Mutating a nanobody against a cupin domain-containing protein

The target was a cupin domain-containing protein from Gammaproteobacteria, possibly a single domain of it. The site lay mostly on beta strands, where aromatic side chains sat among polar and charged ones.

Target sequence: MTVIIKRQATPEEQQASQHWALWESGETDRFAYQYDQDVQFVVQSGEAVIHSPGNPPVAIAAGNHVTIRKGVDGLWAIRTPVVNRYQYL

Starting nanobody (VHH), numbered sequentially rather than by an antibody scheme: QLQLVESGGGLVQPGGSLRLSCAASGFTFSDYMMAWVRQPHGKGLEYIATINRDGSYAWYSDSVKGRFTISRDNAKNTLYLQMNSLKPEDTAMYYCAKTPLYSEGGPGDFYKGQGTQVTVSS

All structures and outcomes here came from computation, not from experiment.

In the starting model, binder residues 99 to 107 formed a loop against target residues 31 to 36, while binder Arg53 and Trp59 reached target Asp73 and Leu75, respectively. Each round mutated the baseline, the best design so far, and was compared with it.

Round 1. With R53K and G106A in place, the binder was predicted to bind worse. Binder Arg53 had formed a salt bridge with target Asp73 and a hydrogen bond to the target Gly71 backbone, while binder Gly106 had bonded to target Tyr33. No reliable structure emerged, so the cause remained open.

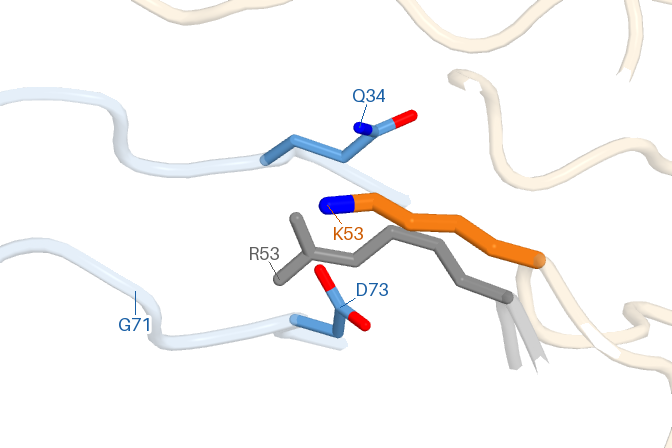
R53K is shown near target Gln34, Gly71 and Asp73, with the old side chain gray, the new one orange and target residues blue. These views use one predicted model apiece and draw its polar contacts as dashes; the text goes by what most predictions agree on, which may be fewer bonds.

Round 2. Y102W and P107Y left predicted binding about as it was. Binder Trp102 kept the surrounding target tyrosines and exchanged target Val39 for Trp23. Binder Tyr107 touched target Glu24 instead of Trp23, Ser25 and Phe31, and some contacts elsewhere disappeared. Gains and losses may have cancelled, and neither mutation was kept.

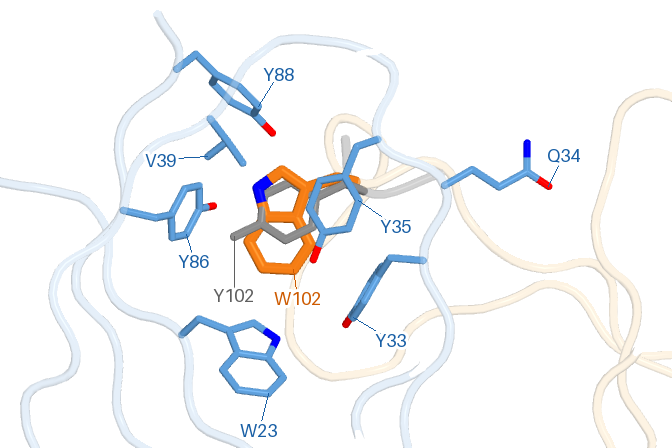
Y102W is shown among target Trp23, Tyr33, Tyr35, Val39, Tyr86 and Tyr88.

Round 3. Against the baseline, P100W and P107G were predicted to give a poorer binder. Binder Pro100 had rested on target Tyr33, and binder Pro107 on target Trp23, Ser25 and Phe31. Removing both prolines may have loosened the loop, but the variant could not be placed reliably.

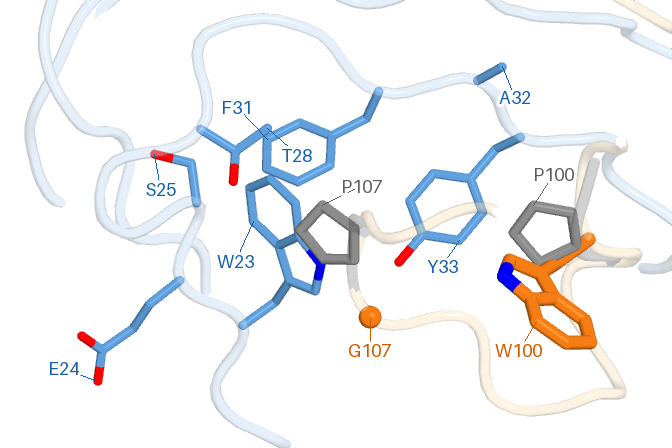
P107G and P100W are shown near target Trp23, Ser25, Phe31 and Tyr33.

Round 4. After D31E and Y102L, predicted affinity was essentially unchanged, and the baseline stood. Binder Glu31 preserved a backbone hydrogen bond to target Gln34. Binder Leu102 lost target Tyr86 but still met Tyr33, Tyr35, Val39 and Tyr88, suggesting that this pocket could accept a nonaromatic hydrophobic group.

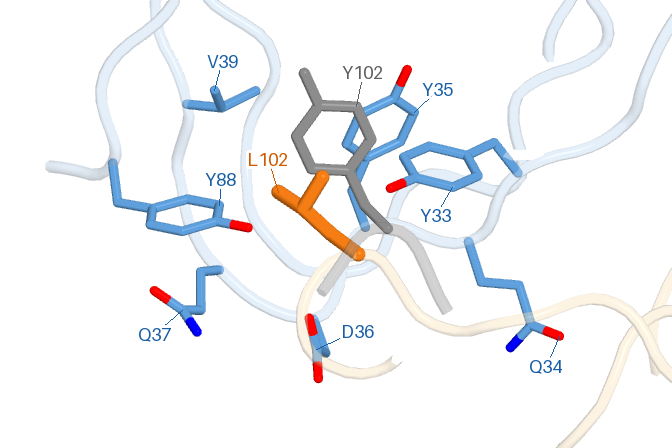
Y102L is shown among target Tyr33, Tyr35, Val39 and Tyr88.

Round 5. R53H and S103H brought computed binding below the baseline. Binder Ser103 had hydrogen-bonded to target Asp36 through both backbone and side chain. Histidine, shorter than arginine and mostly neutral, probably could not replace the salt bridge to target Asp73, though no dependable structure showed this.

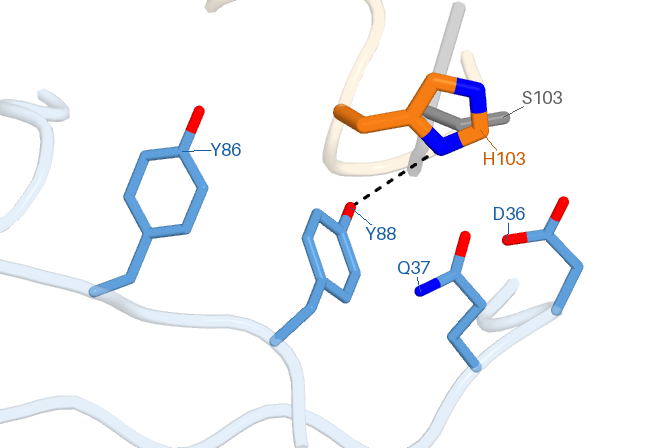
S103H is shown near target Asp36, Gln37, Tyr86 and Tyr88.

Round 6. With T99V and P100K in place, the binder was expected to bind better, and both entered the baseline. Binder Val99 lay against target Ala32 and Tyr33 as threonine had, and a methyl in place of the hydroxyl may have suited that nonpolar contact. Binder Lys100 only grazed target Gln34, lacking proline's packing and backbone bond, so the contacts did not fully explain the gain.

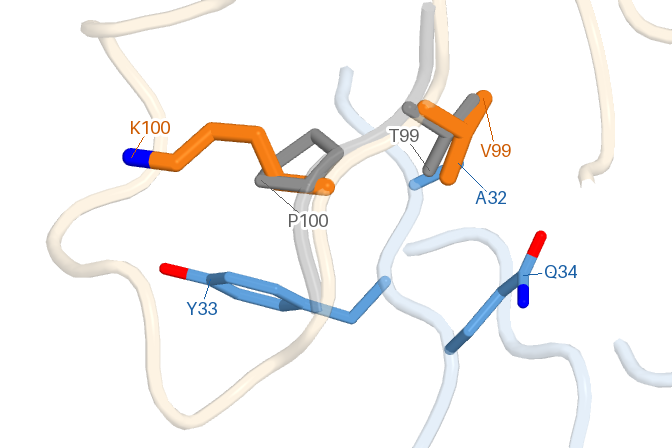
T99V and P100K are shown beside target Ala32, Tyr33 and Gln34.

Round 7. L101H and Y102H weakened modelled binding. Both histidines formed new hydrogen bonds, including to target Asp36, but binder Ser103 lost its backbone bond to that residue. Binder position 102 also gave up target Tyr35, Val39 and Tyr86. The added polar contacts apparently did not repay these losses.

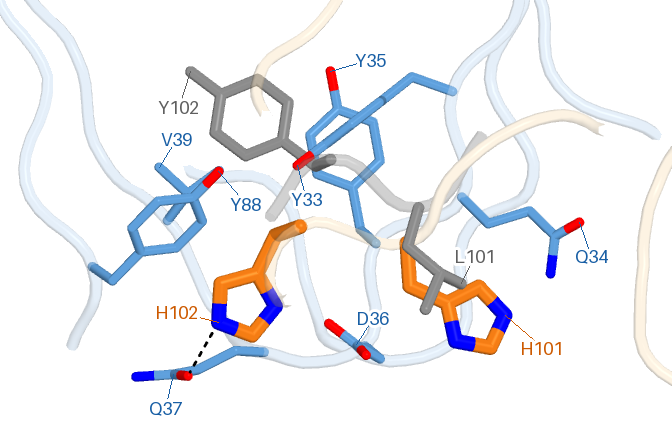
Y102H and L101H are shown near target Gln34, Tyr35, Asp36 and Gln37.

Round 8. Against the baseline, V99L and L101R were predicted to make a far poorer binder. Leucine may have crowded the space binder Val99 occupied beside target Ala32 and Tyr33. Arginine offered a charge complementary to target Asp36, which binder Leu101 had touched, but no trustworthy structure supported such a pairing.

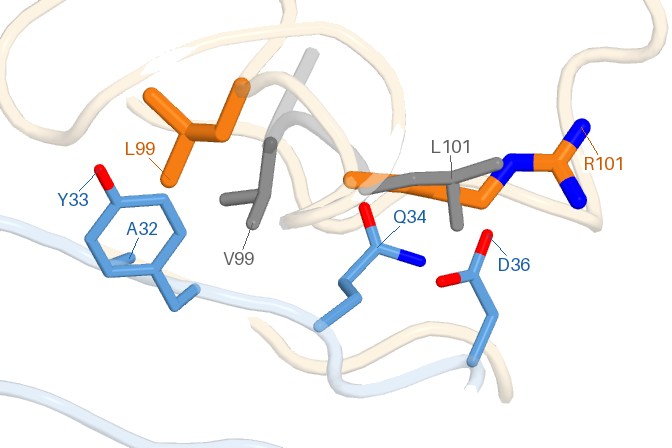
L101R and V99L are shown beside target Ala32, Tyr33, Gln34 and Asp36.

Round 9. After Y32D and V99N, predicted affinity was greatly reduced. Binder Tyr32 had only brushed target Gln34, whereas binder Val99 had packed against target Ala32 and Tyr33. A polar amide may have suited that spot poorly, although the placement was uncertain and the new aspartate could also have mattered.

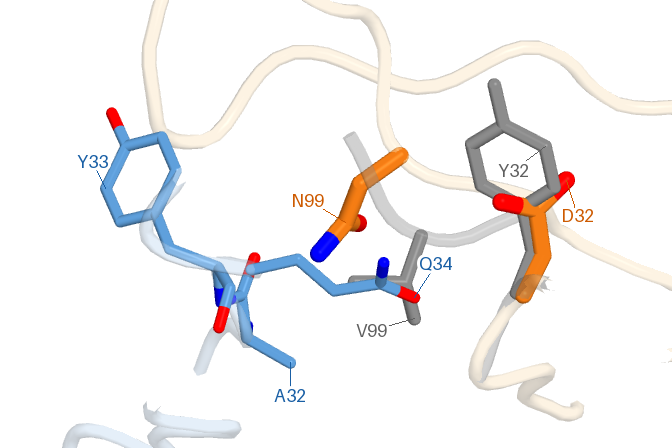
V99N and Y32D are shown near target Ala32, Tyr33 and Gln34, with the variant laid onto the earlier pose.

Round 10. L101W and S103F sent computed binding far below the baseline. Binder Trp101 touched the same target residues as leucine had. Binder Phe103 gained a backbone bond to target Tyr88 but lost serine's hydrogen bonds to target Asp36, a likely contributor to the drop.

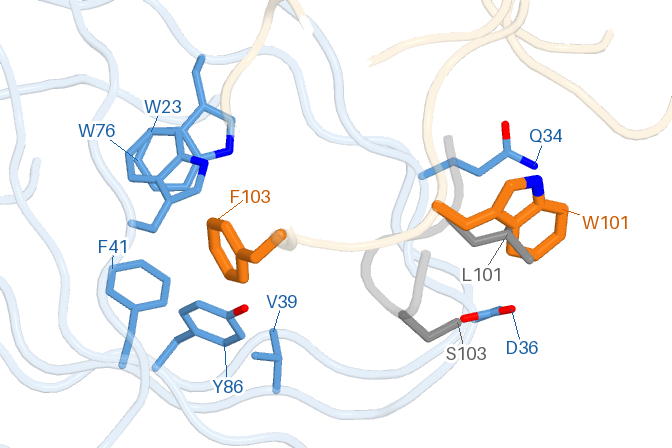
S103F and L101W are shown near target Gln34, Asp36 and Tyr86, with the old binder laid onto the new pose.

Round 11. With V99Q and L101R in place, the binder was predicted to bind much worse. Long polar side chains replaced hydrophobic ones that had lain along target Ala32 to Asp36, and no credible complex resulted. Because round 8 also contained L101R, the arginine was as much a suspect as the loss of valine.

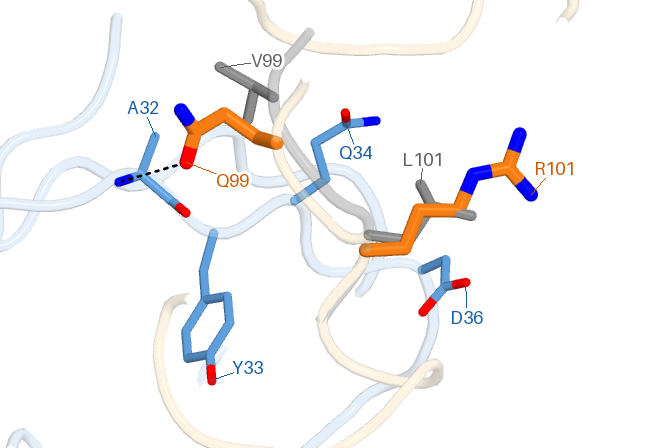
V99Q and L101R are shown beside target Ala32, Tyr33, Gln34 and Asp36.

Round 12. D31E and Y102F strengthened predicted binding, and both were carried forward. Binder Glu31 kept the backbone bond to target Gln34. Binder Phe102 left target Val39 but added Trp23 and Tyr33 to its contacts with Tyr35, Tyr86 and Tyr88. A ring without a hydroxyl may have fitted this aromatic pocket better, though neither mutation was tested alone.

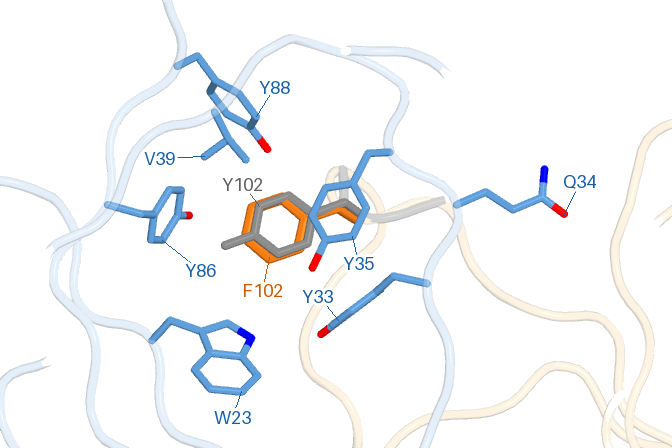
Y102F is shown among target Trp23, Tyr33, Tyr35, Tyr86 and Tyr88.

Round 13. Against the baseline, F102I and S103F were predicted to leave a much poorer binder. They removed both the ring in the target's aromatic pocket and the hydroxyl bonded to target Asp36. Both losses plausibly mattered, but the new contacts could not be established.

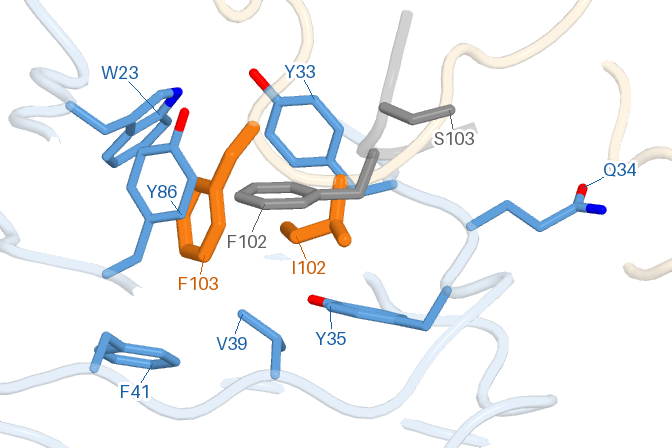
F102I and S103F are shown near target Trp23, Tyr33, Tyr35 and Tyr86.

Round 14. After E31R and P107N, modelled affinity was reduced. Binder Arg31 retained the backbone bond to target Gln34 despite the reversed charge. Binder Asn107 gained hydrogen bonds to target Glu24, Ser25 and Tyr33 but lost contact with Thr28 and Phe31. Proline's packing and rigidity may have been worth more than those bonds.

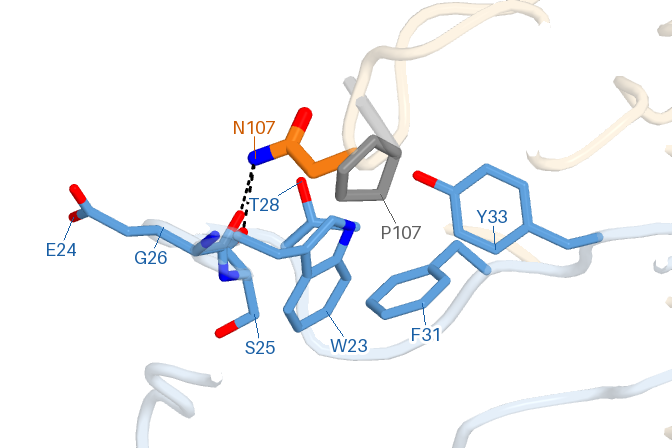
P107N is shown near target Trp23, Glu24, Ser25, Thr28 and Phe31.

Round 15. F102I and P107G lowered computed binding relative to the baseline. Binder Ile102 no longer reached target Trp23 or Tyr86, and binder Gly107 lost all of proline's packing. New backbone bonds to target Tyr33 and Tyr88 apparently could not compensate for the smaller side chains.

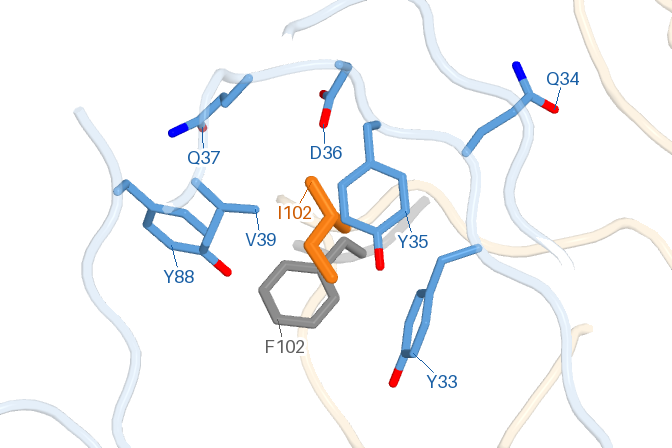
F102I is shown near target Tyr33, Gln34, Tyr35 and Tyr88.

Round 16. With N52L and G106E in place, the binder was expected to bind better, and both joined the baseline. Neither position had made much contact before. Binder Leu52 now rested on target Pro53 and Asp73, while binder Glu106 lay against target Trp23 and Glu24 and hydrogen-bonded to the latter's backbone. Binder Tyr57, Trp59 and Pro107 gained contacts too, so the benefit probably came from a broader interface.

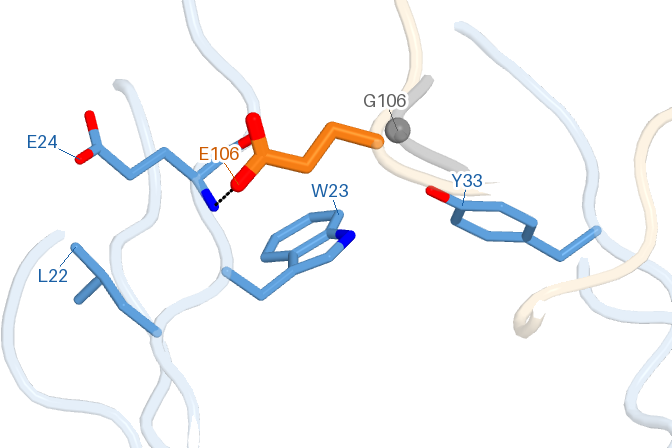
G106E is shown near target Leu22, Trp23, Glu24 and Tyr33.

Round 17. W59N and E106M sharply weakened predicted binding. The large ring system of binder Trp59 had spanned target Arg30, His51, Leu75, Trp76 and Ala77, of which asparagine reached only Arg30. Binder Met106 found no lasting partner. The nanobody shifted and its Tyr47 left target Arg30 and Phe31, suggesting that an anchor had been lost.

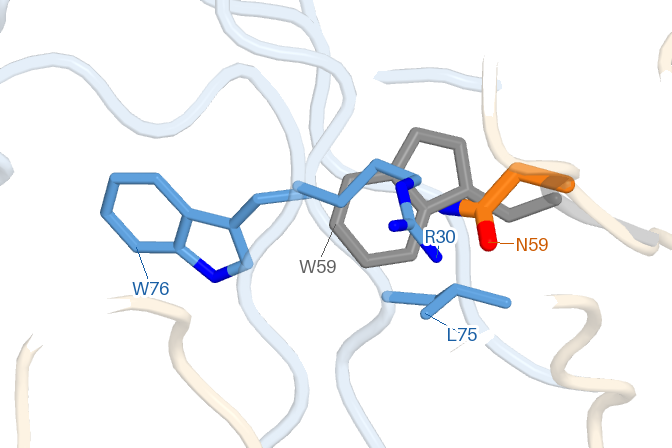
W59N is shown near target Arg30, Leu75 and Trp76, with the old binder laid onto the new pose.

Round 18. Against the baseline, M33I and S103Y were predicted to yield a far poorer binder. Binder Ile33 kept methionine's contacts. Binder Tyr103 still bonded to target Asp36, but no longer through its backbone, and binder Tyr47 and Ser61 lost their packing against target Arg30. The bulky tyrosine or the branched isoleucine may have disturbed how the nanobody sat.

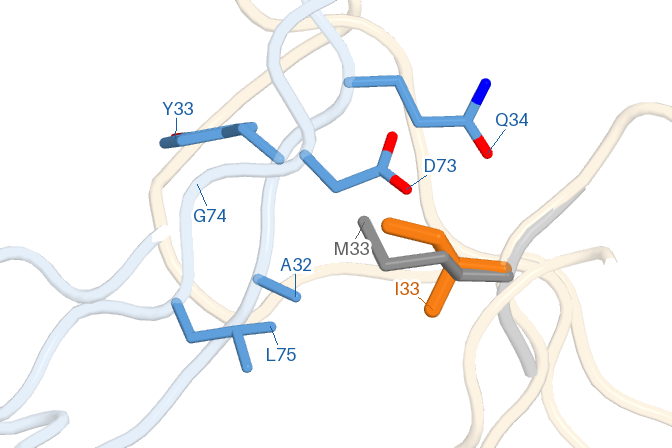
M33I is shown near target Gln34, Asp73 and Leu75.

The best design was that of round 16, which carried D31E, N52L, T99V, P100K, Y102F and G106E and was predicted to bind far better than the start.

Final sequence: QLQLVESGGGLVQPGGSLRLSCAASGFTFSEYMMAWVRQPHGKGLEYIATILRDGSYAWYSDSVKGRFTISRDNAKNTLYLQMNSLKPEDTAMYYCAKVKLFSEGEPGDFYKGQGTQVTVSS

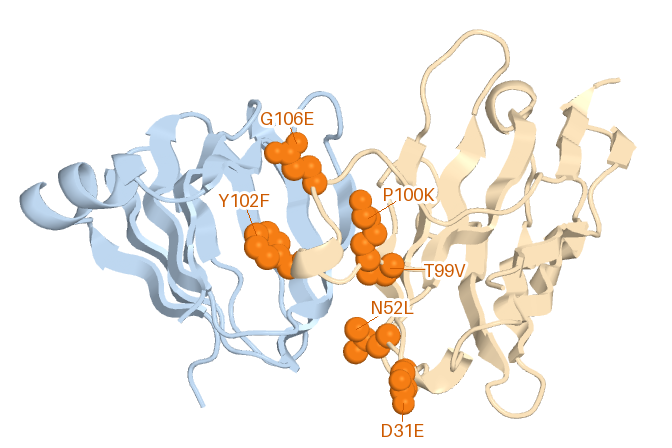
The final complex is shown with the target pale blue, the binder pale orange and the mutated side chains as orange spheres.

The predictions favored a binder loop that paired backbone to backbone with target Gln34, as binder Lys100 and Phe102 did in the confidently modelled final complex. Along that loop they favored compact valine at 99, leucine at 101 and phenylalanine at 102 for the target's aromatic pocket, where tyrosine, tryptophan and leucine also appeared tolerable. Small serine at 103 suited target Asp36, while glutamate at 106 and proline at 107 covered target Trp23. Elsewhere on the binder, the preferred arrangement had Leu52 against target Pro53, Arg53 paired with target Asp73, and Trp59 across the patch around target Leu75.

The predictions disfavored variants with bulky rings at binder position 103, larger or amide side chains at 99, histidine or isoleucine at 102, or replacements for Arg53, Trp59 or Leu101. Since mutations always came in pairs, these preferences were inferences, but extra hydrogen bonds repeatedly failed to make up for lost packing.